# Editing a minibinder against a putative HTH-type transcriptional regulator

The target is a putative HTH-type transcriptional regulator from Pseudomonadota.

Target sequence: MRRTCLKNAKCPVARSLDTVGDWWTLLIVRDALKGACRFGEFQKSLGLAKNILSARLRTMVENGILELQPAADGSPHNEYHLTASGAQLQLVLVALRQWGERNLFEQGEPMMVMLDKESGQPVQRLQLTSQDGRMLTPADVHVKEGAANAPLKKSKQTRARQAR

Starting binder: SREERIEALERRLIELIEEDGDGDEMFYLISTIDAREEGDRAGFDRYFEKLLAFRKDSPEKLRVLKEYLRLN

Backbone model:
Amino acid sequence: MRRTCLKNAKCPVARSLDTVGDWWTLLIVRDALKGACRFGEFQKSLGLAKNILSARLRTMVENGILELQPAADGSPHNEYHLTASGAQLQLVLVALRQWGERNLFEQGEPMMVMLDKESGQPVQRLQLTSQDGRMLTPADVHVKEGAANAPLKKSKQTRARQAR
Amino acid sequence: SREERIEALERRLIELIEEDGDGDEMFYLISTIDAREEGDRAGFDRYFEKLLAFRKDSPEKLRVLKEYLRLN
């Protein structure tokens, strides 16, 4: 059982791990990006006991990664869909995939590959670039404390928002 | 104690639903348990109502659900 809470860390990586740092959250996101939305689909893919998967899905809904949508047929069943925030984890998964591809497979070992649907070619490696387009290595960056971007303030929108 | 009895009923419900229940049923059971532990009465009532909407109750599960509600 983890006792460490990173919810208030100044480091965005540490704070993100408070949300996605368990074994299952990113794998559930992977399956959801491929179209899974029903409990049974996640369970079949991951092999988890119902209580473990339920706890993970509940936490992901609470954290805003998934949202719950009732089944259209009026049954008590649910669909679990990625939010806009949850869908943004796609690039995190691609980075993790590419690291694993480079470091965790032997030459010639069978591996699941990610392909561009249009071209049939592997997706390009993610690269870190500067604002002016230069490729950056770890030696080219440093981290220091700064201020978070302010959230957008609500604007005064009265008539148009009510009419739509 | 009362708390120990509640927790035993919750463990029994988890077992029953794990064996022969629905995954969404388990989702609502876990949500109900978390709401009780957090003192969130509105959440408890909402999630428990959703849990009861599943109609695959054995006689044992129904008895456990009734006693659980009675203690809460």
């Amino acid at each position: 059982m983890r006792r460490t809470c990173l919810k208030n860390a100044k480091c965005p990586v540490a704070r993100s791990l408070d949300t996605v740092g368990d074994w299952w959250t990113l794998l559930i996101v992977r399956d959801a990006l491929k179209g899974a939305c029903r409990f049974g689909e996640f369970q079949k893919s991951l092999g988890l006991a119902k209580n473990i998967l339920s706890a993970r899905l509940r936490t992901m809904v609470e954290n805003g990664i998934l949202e719950l949508q009732p089944a259209a047929d009026g049954s008590p069943h649910n669909e679990y869909h990625l939010t806009a925030s949850g869908a943004q984890l796609q690039l995190v998964l691609v980075a993790l995939r590419q690291w694993g591809e480079r470091n965790l497979f032997e030459q010639g070992e069978p591996m699941m590959v990610m392909l561009d649907k249009e071209s049939g070619q592997p997706v390009q490696r993610l690269q870190l670039t500067s604002q002016d387009g230069r490729m950056l290595t770890p030696a080219d960056v440093h981290v220091k404390e700064g201020a978070a971007n302010a959230p957008l303030k609500k604007s005064k929108q009265t008539r148009a928002r009510q009419a739509r | 104690s009362r708390e120990e009895r509640i927790e035993a009923l919750e463990r029994r419900l988890i077992e029953l639903i794990e064996e022969d229940g629905d995954g969404d049923e388990m989702f609502y059971l876990i949500s109900t348990i978390d709401a009780r532990e957090e003192g969130d009465r509105a959440g408890f009532d909402r999630y428990f109502e959703k849990l009861l909407a599943f109609r695959k109750d054995s006689p044992e599960k129904l008895r456990v659900l009734k006693e659980y509600l009675r203690l809460n």

All structures and binding outcomes here are computed predictions, not laboratory measurements.

## The binder's second helix and its surroundings

How does D22T affect binding to the target?

Unfavourably: predicted binding suffers, so the starting design remains the incumbent, the best design so far. The binder's loop residue Asp22 hydrogen-bonds to target His77, whereas threonine only grazes target Lys50. Nearby, binder Asp24 loses its packing against target His77 and its bonds to target Tyr80 and the Asn78 backbone, suggesting that the loop helps position it.

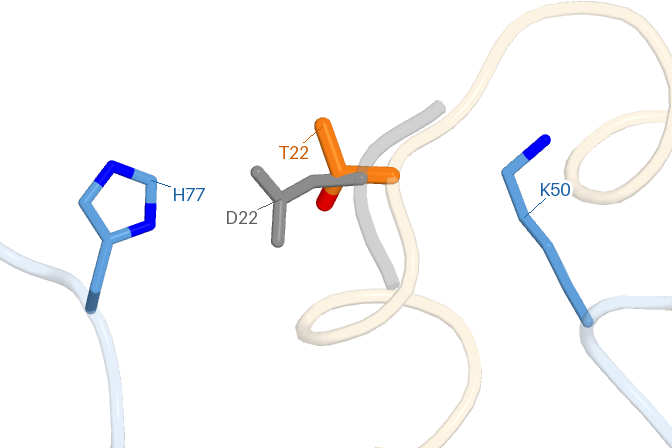
D22T beside target Lys50 and His77, with the old side chain gray, the new one orange and target residues blue. Only one of the repeated predictions is pictured each time, with dashes for its possible hydrogen bonds; a bond that most other predictions lack is treated as absent in the text.

D24N+S31N: keep or toss?

Toss; predicted binding worsens greatly. In the incumbent's second helix, Asp24 hydrogen-bonds to the target's His77, Tyr80 and Asn78 backbone, and Ser31 to target Arg58. The mutant has no reliable placement on the target. Losing the aspartate's charge may weaken its bonds, but either edit could be responsible.

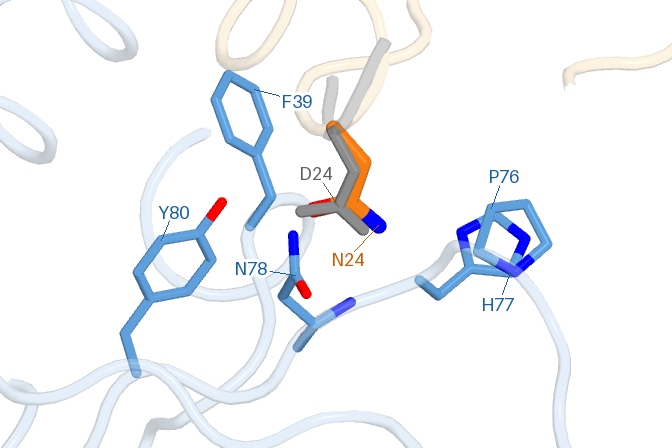
D24N, overlaid on the earlier pose, near target His77, Asn78 and Tyr80.

Does Y28Q+S31Y+D34P leave affinity intact?

No, predicted affinity drops steeply. Binder Tyr28 normally rests against target Asn78 and hydrogen-bonds to it, while binder Ser31 and Asp34 hold target Arg58, the latter by a salt bridge. The new contacts are uncertain. Proline may distort the second helix, though its effect cannot be separated from the others.

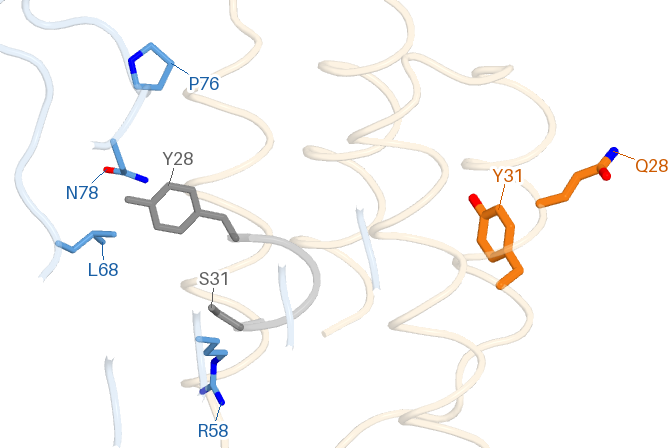
S31Y and Y28Q, overlaid on the earlier pose, near target Arg58, Leu68 and Asn78.

Would you expect R11E+S31I+A53I to loosen or tighten the binder's hold?

The modelled hold loosens. Binder Arg11 has no steady target partner, Ser31 bonds to target Arg58, and Ala53, in the binder's third helix, touches target Pro76. Isoleucine cannot make serine's side-chain hydrogen bond, but with no dependable structure for this mutant, that is only one possible cause.

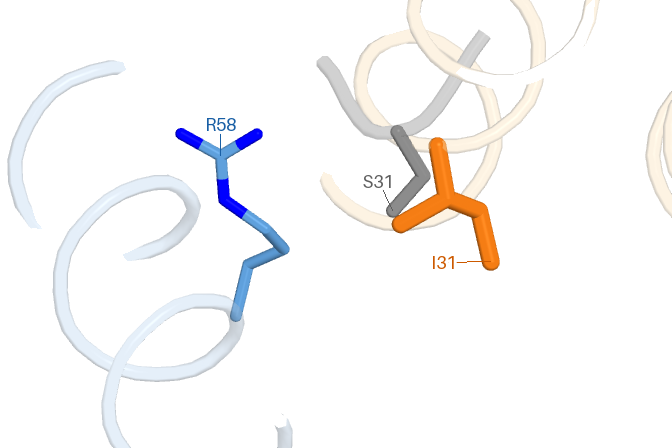
S31I beside target Arg58.

A colleague wonders whether I17E binds more poorly or more strongly than the incumbent. Which is it?

It is predicted to bind far more poorly. Ile17, in the binder's first helix, only brushes target Lys50, and the mutant's position is uncertain, so contacts do not explain the loss. A charge here may disturb the binder's own hydrophobic packing.

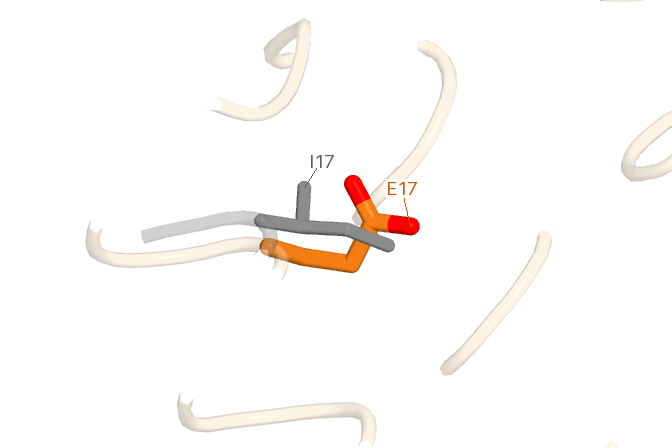
I17E, with no target residue close enough to be drawn.

## Around the target's helix from Lys50 to Glu62

Is F27Y tolerated without loss of affinity?

Yes, predicted affinity even improves, and this mutant becomes the incumbent. Either ring, projecting from the binder's second helix, nestles against target Leu57, Arg58, Leu68 and Tyr80, while the residue's backbone bonds to target Ser54. The unchanged contacts do not explain the gain, though a hydroxyl may suit this partly polar patch.

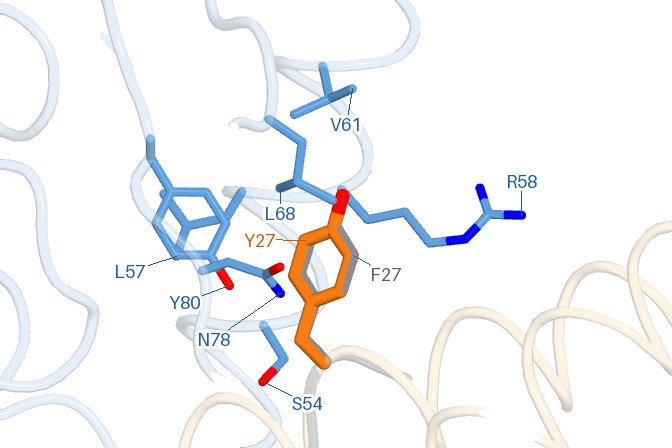
F27Y among target Ser54, Leu57, Arg58, Leu68 and Tyr80.

How would you characterise the effect of M26T?

Very unfavourable: predicted binding suffers badly. Met26, in the binder's second helix, lies along target Lys50, Asn51 and Ser54. No trustworthy complex emerges with threonine, which probably lacks methionine's flexible reach and is less suited to a helix.

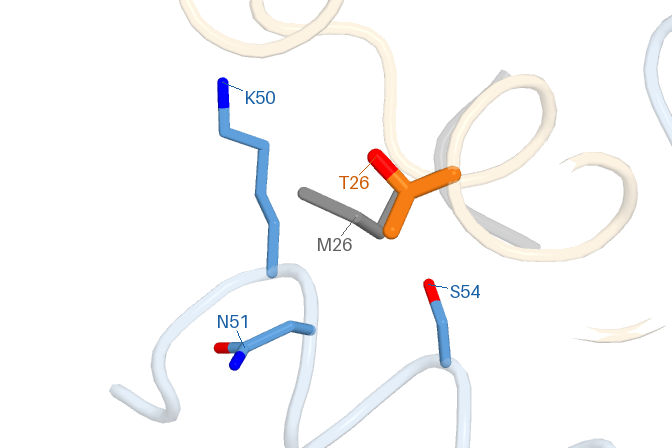
M26T beside target Lys50, Asn51 and Ser54.

Should I14N+E18A+D24E be kept or tossed?

Tossed; computed binding is far worse. In the binder's first helix, Ile14 leans on target Asn51, and Glu18 bonds to the backbone of target Lys50 and Asn51. The edits make the first polar, remove the second's carboxylate and lengthen the acid at binder position 24. Any of these could matter, and the resulting contacts are unresolved.

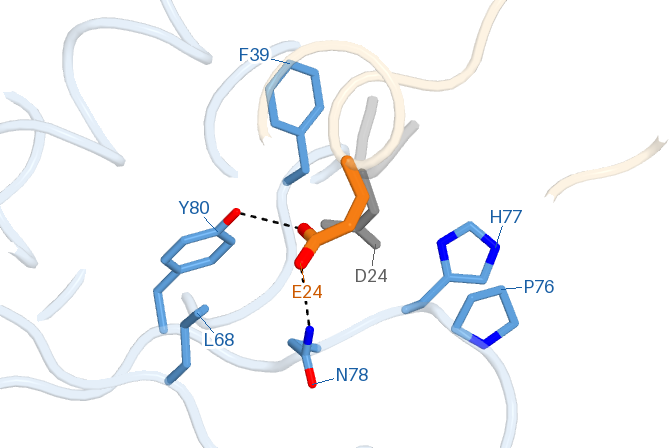
D24E near target His77, Asn78 and Tyr80.

Does I30Q+A53V leave affinity as it was?

No, predicted affinity increases, and both edits join the incumbent. Ile30, in the binder's second helix, only packs against target Ser54 and Ala55. Glutamine keeps that packing, reaches target Arg58, and hydrogen-bonds to the target's Asn51 and Ser54 and to its backbone at Asn51 and Ala55. Binder Val53 settles against target Pro76, which alanine was only skimming, and binder Asp24 gains a bond to target Asn78. An amide, able to donate and accept hydrogen bonds, seems well matched to this polar surface, but either edit may contribute.

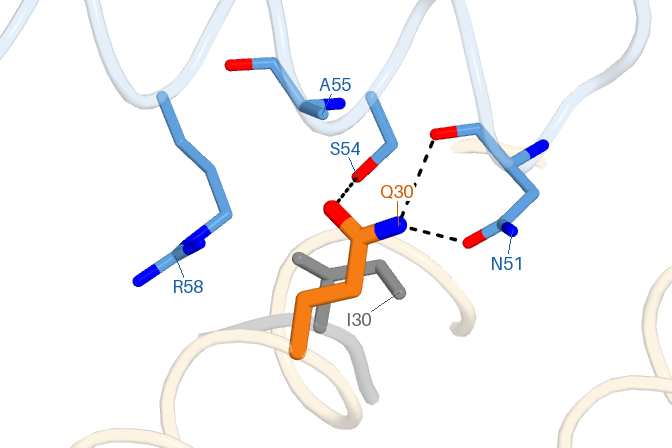
I30Q beside target Asn51, Ser54, Ala55 and Arg58.

## The binder's tail and central contacts

Would you expect N72Q to loosen the hold?

No, the modelled hold is about the same, and the incumbent stays. Neither amide at the binder's last position contacts the target steadily, which probably explains the indifference.

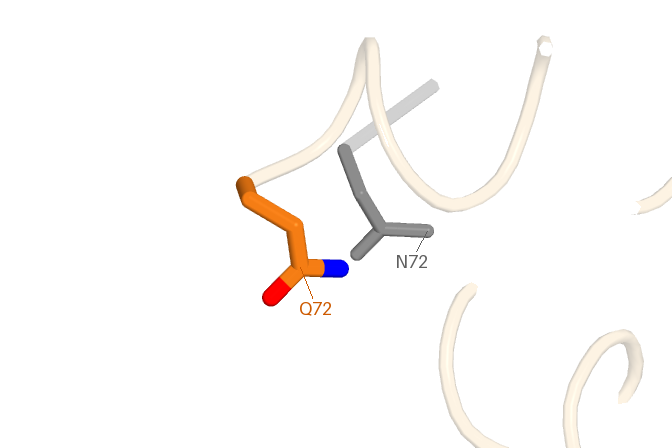
N72Q, with no target residue near enough to be drawn.

In your opinion, does Y28W+Q30K bind more strongly or more poorly than the incumbent?

More poorly, by prediction. Binder Trp28 packs against target Leu68 and Asn78 but gives up tyrosine's hydrogen bond to Asn78. Binder Lys30 still bonds to target Asn51, yet loses glutamine's bonds to the target's backbone and Ser54. Binder Tyr27 also loses its backbone bond to that serine. The extra packing apparently cannot repay these losses.

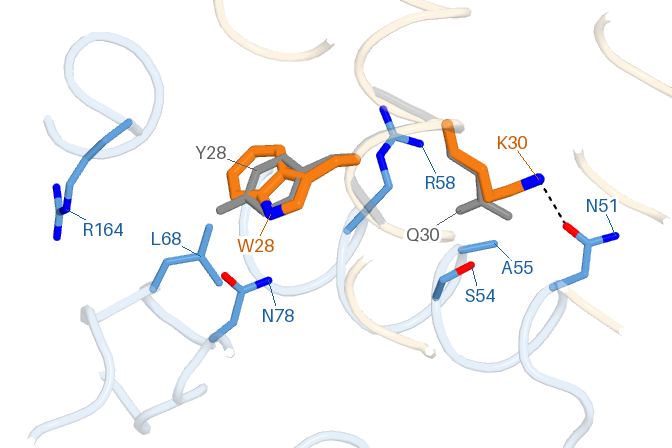
Q30K and Y28W near target Asn51, Ser54, Arg58, Leu68 and Asn78.

Can the binder take Y27F+Q30I without losing affinity?

No, much of the predicted affinity is lost. Binder Phe27 keeps the ring's contacts, but Ile30 merely grazes target Asn51 and Ser54, and binder Asp24 loses a bond to target Asn78. Since binder Val53 remains, it seems unable to sustain the earlier gains alone.

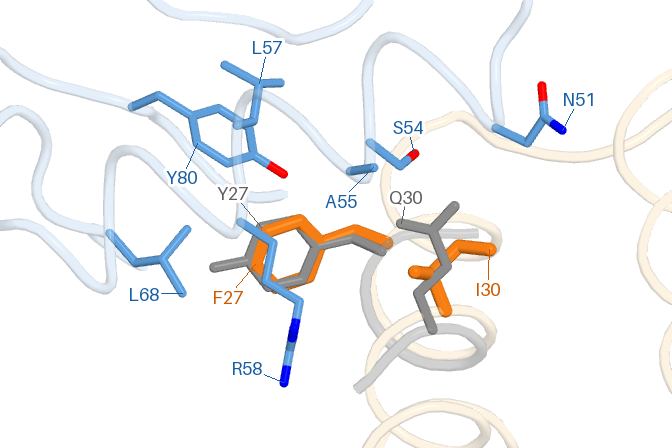
Y27F and Q30I near target Asn51, Ser54, Leu57, Arg58 and Tyr80.

What does I14K+Q30I do to binding?

Predicted binding suffers greatly. Binder Lys14 loses isoleucine's contact with target Asn51. Binder Ile30 packs against target Asn51, Ser54, Ala55 and Arg58, but without glutamine's hydrogen bonds. Elsewhere, binder Asp24 stops packing against target His77, while binder Gly23 and Asp34 gain contacts with target Ser54 and Arg58, respectively. Every mutant that replaces binder Gln30 fares worse, suggesting its bonds matter, although each carries another edit.

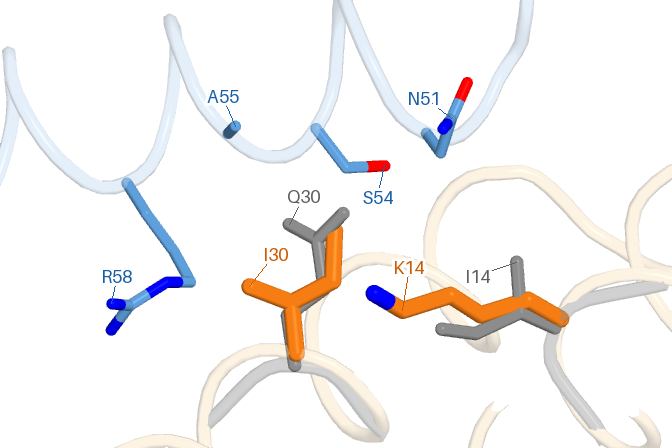
Q30I and I14K near target Asn51, Ser54, Ala55 and Arg58.

## The surface around target Arg58 and Tyr80

D22Y+Y27I+D34E: keep or toss?

Toss; predicted binding worsens sharply. The edits alter binder Asp22, which bonds to target His77, the ring of binder Tyr27, and binder Asp34, which forms a salt bridge with target Arg58. Isoleucine may fill the ring's site poorly, but the mutant cannot be placed reliably enough to tell.

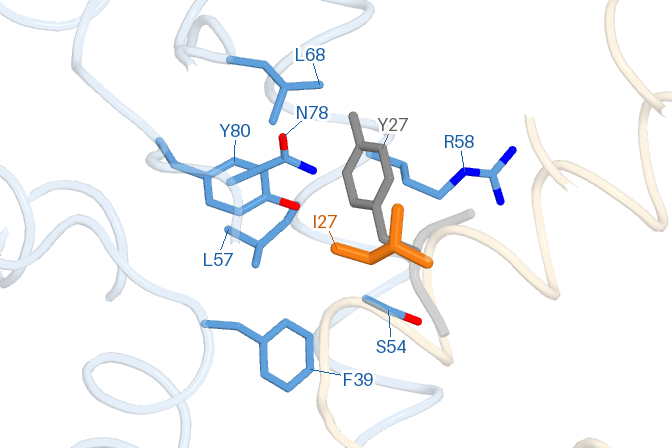
Y27I among target Leu57, Arg58, Leu68 and Tyr80.

Does S31E+Y47Q+K61R leave affinity unchanged?

No, predicted affinity rises, and the incumbent takes all three edits. Binder Glu31 replaces serine's hydrogen bond to target Arg58 with packing and a salt bridge. That may outweigh its closeness to the like-charged target Glu62 and the lost packing between binder Asp24 and target His77. Positions 47 and 61, in the binder's third and fourth helices, have no steady target contact before or after. The salt bridge is a plausible cause, but no mutant isolates it.

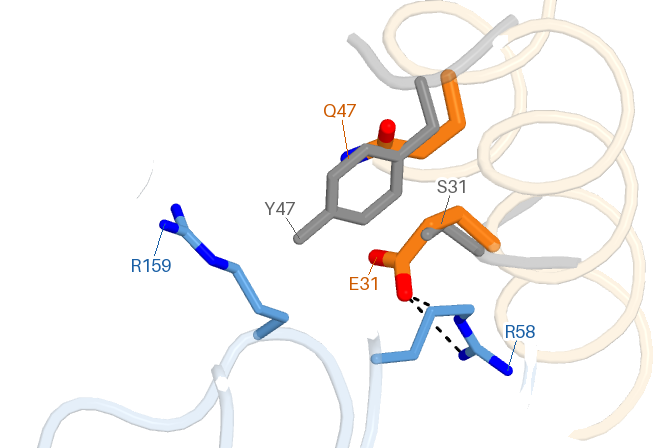
S31E and Y47Q with target Arg58 and Arg159.

Would you expect I17E+D24N+D34E to tighten or loosen the hold?

The modelled hold loosens greatly, and no reliable bound arrangement emerges. Binder Asp24, which bonds to target His77, Asn78 and Tyr80, loses its charge, and the acid at binder position 34, facing target Arg58, grows longer. I17E is very damaging alone in an earlier design and might suffice here.

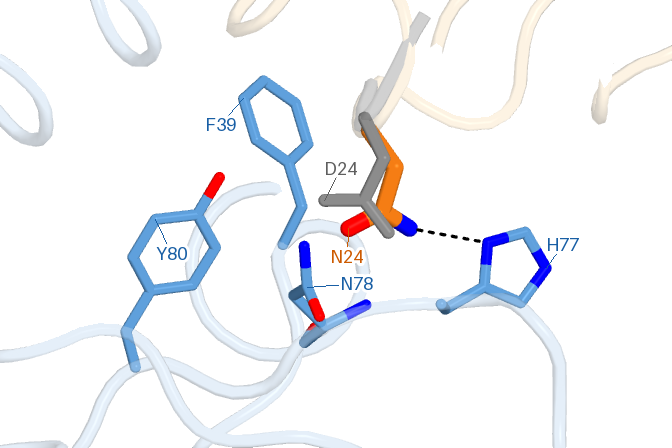
D24N near target Phe39, His77, Asn78 and Tyr80.

A colleague asks how Y27W compares with the incumbent. What would you say?

It is predicted to bind far more weakly. Binder Trp27 keeps tyrosine's contacts and adds target Val61, while binder Asp24 regains packing against target His77. These contacts do not explain the loss; perhaps the larger ring fits only with strain.

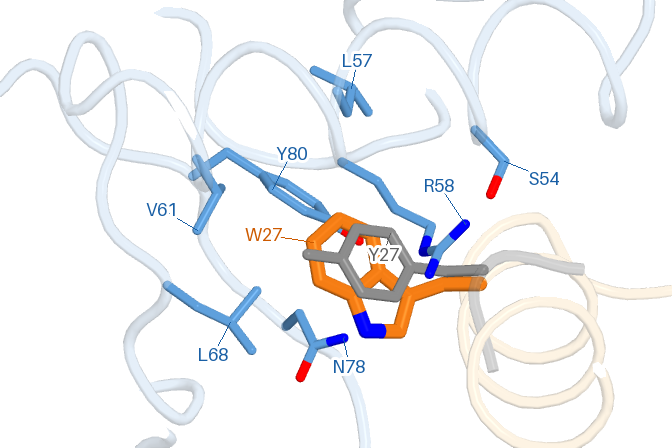
Y27W among target Leu57, Arg58, Val61, Leu68 and Tyr80.

## The whole interface

The best design carries F27Y+I30Q+S31E+Y47Q+A53V+K61R. It is predicted to bind far better than the start, with a confidently modelled interface.

Final binder: SREERIEALERRLIELIEEDGDGDEMYYLQETIDAREEGDRAGFDRQFEKLLVFRKDSPERLRVLKEYLRLN

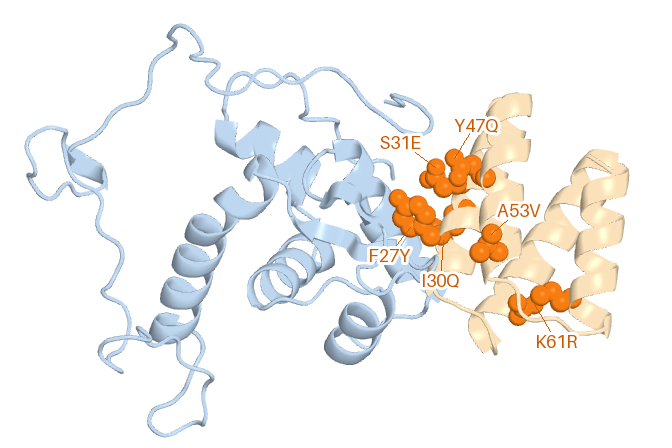
The final complex, with the target pale blue, the binder pale orange and side chains that differ from the start as orange spheres.

What does this target want from a binder?

The predictions favor an interface carried by the binder's second helix. At its position 27, tyrosine suits the patch around target Leu57 and Leu68 better than phenylalanine or tryptophan, and at 26 methionine does far better than threonine. With less certainty, since these edits come in combinations, they favor binder Gln30 bonding to the target helix, Asp24 against target His77, Asn78 and Tyr80, Tyr28 beside target Asn78, and acids at 31 and 34 facing target Arg58.

On the flanks, the favored binder keeps Ile14 and Glu18 around target Lys50 and Asn51, with its hydrophobic Val53 and Phe54 against target Pro76.

The predictions argue against glutamate at binder position 17, threonine at 22 and, more tentatively, proline in the second helix or the sacrifice of hydrogen bonds for bulk. Added contact alone does not ensure better predicted binding.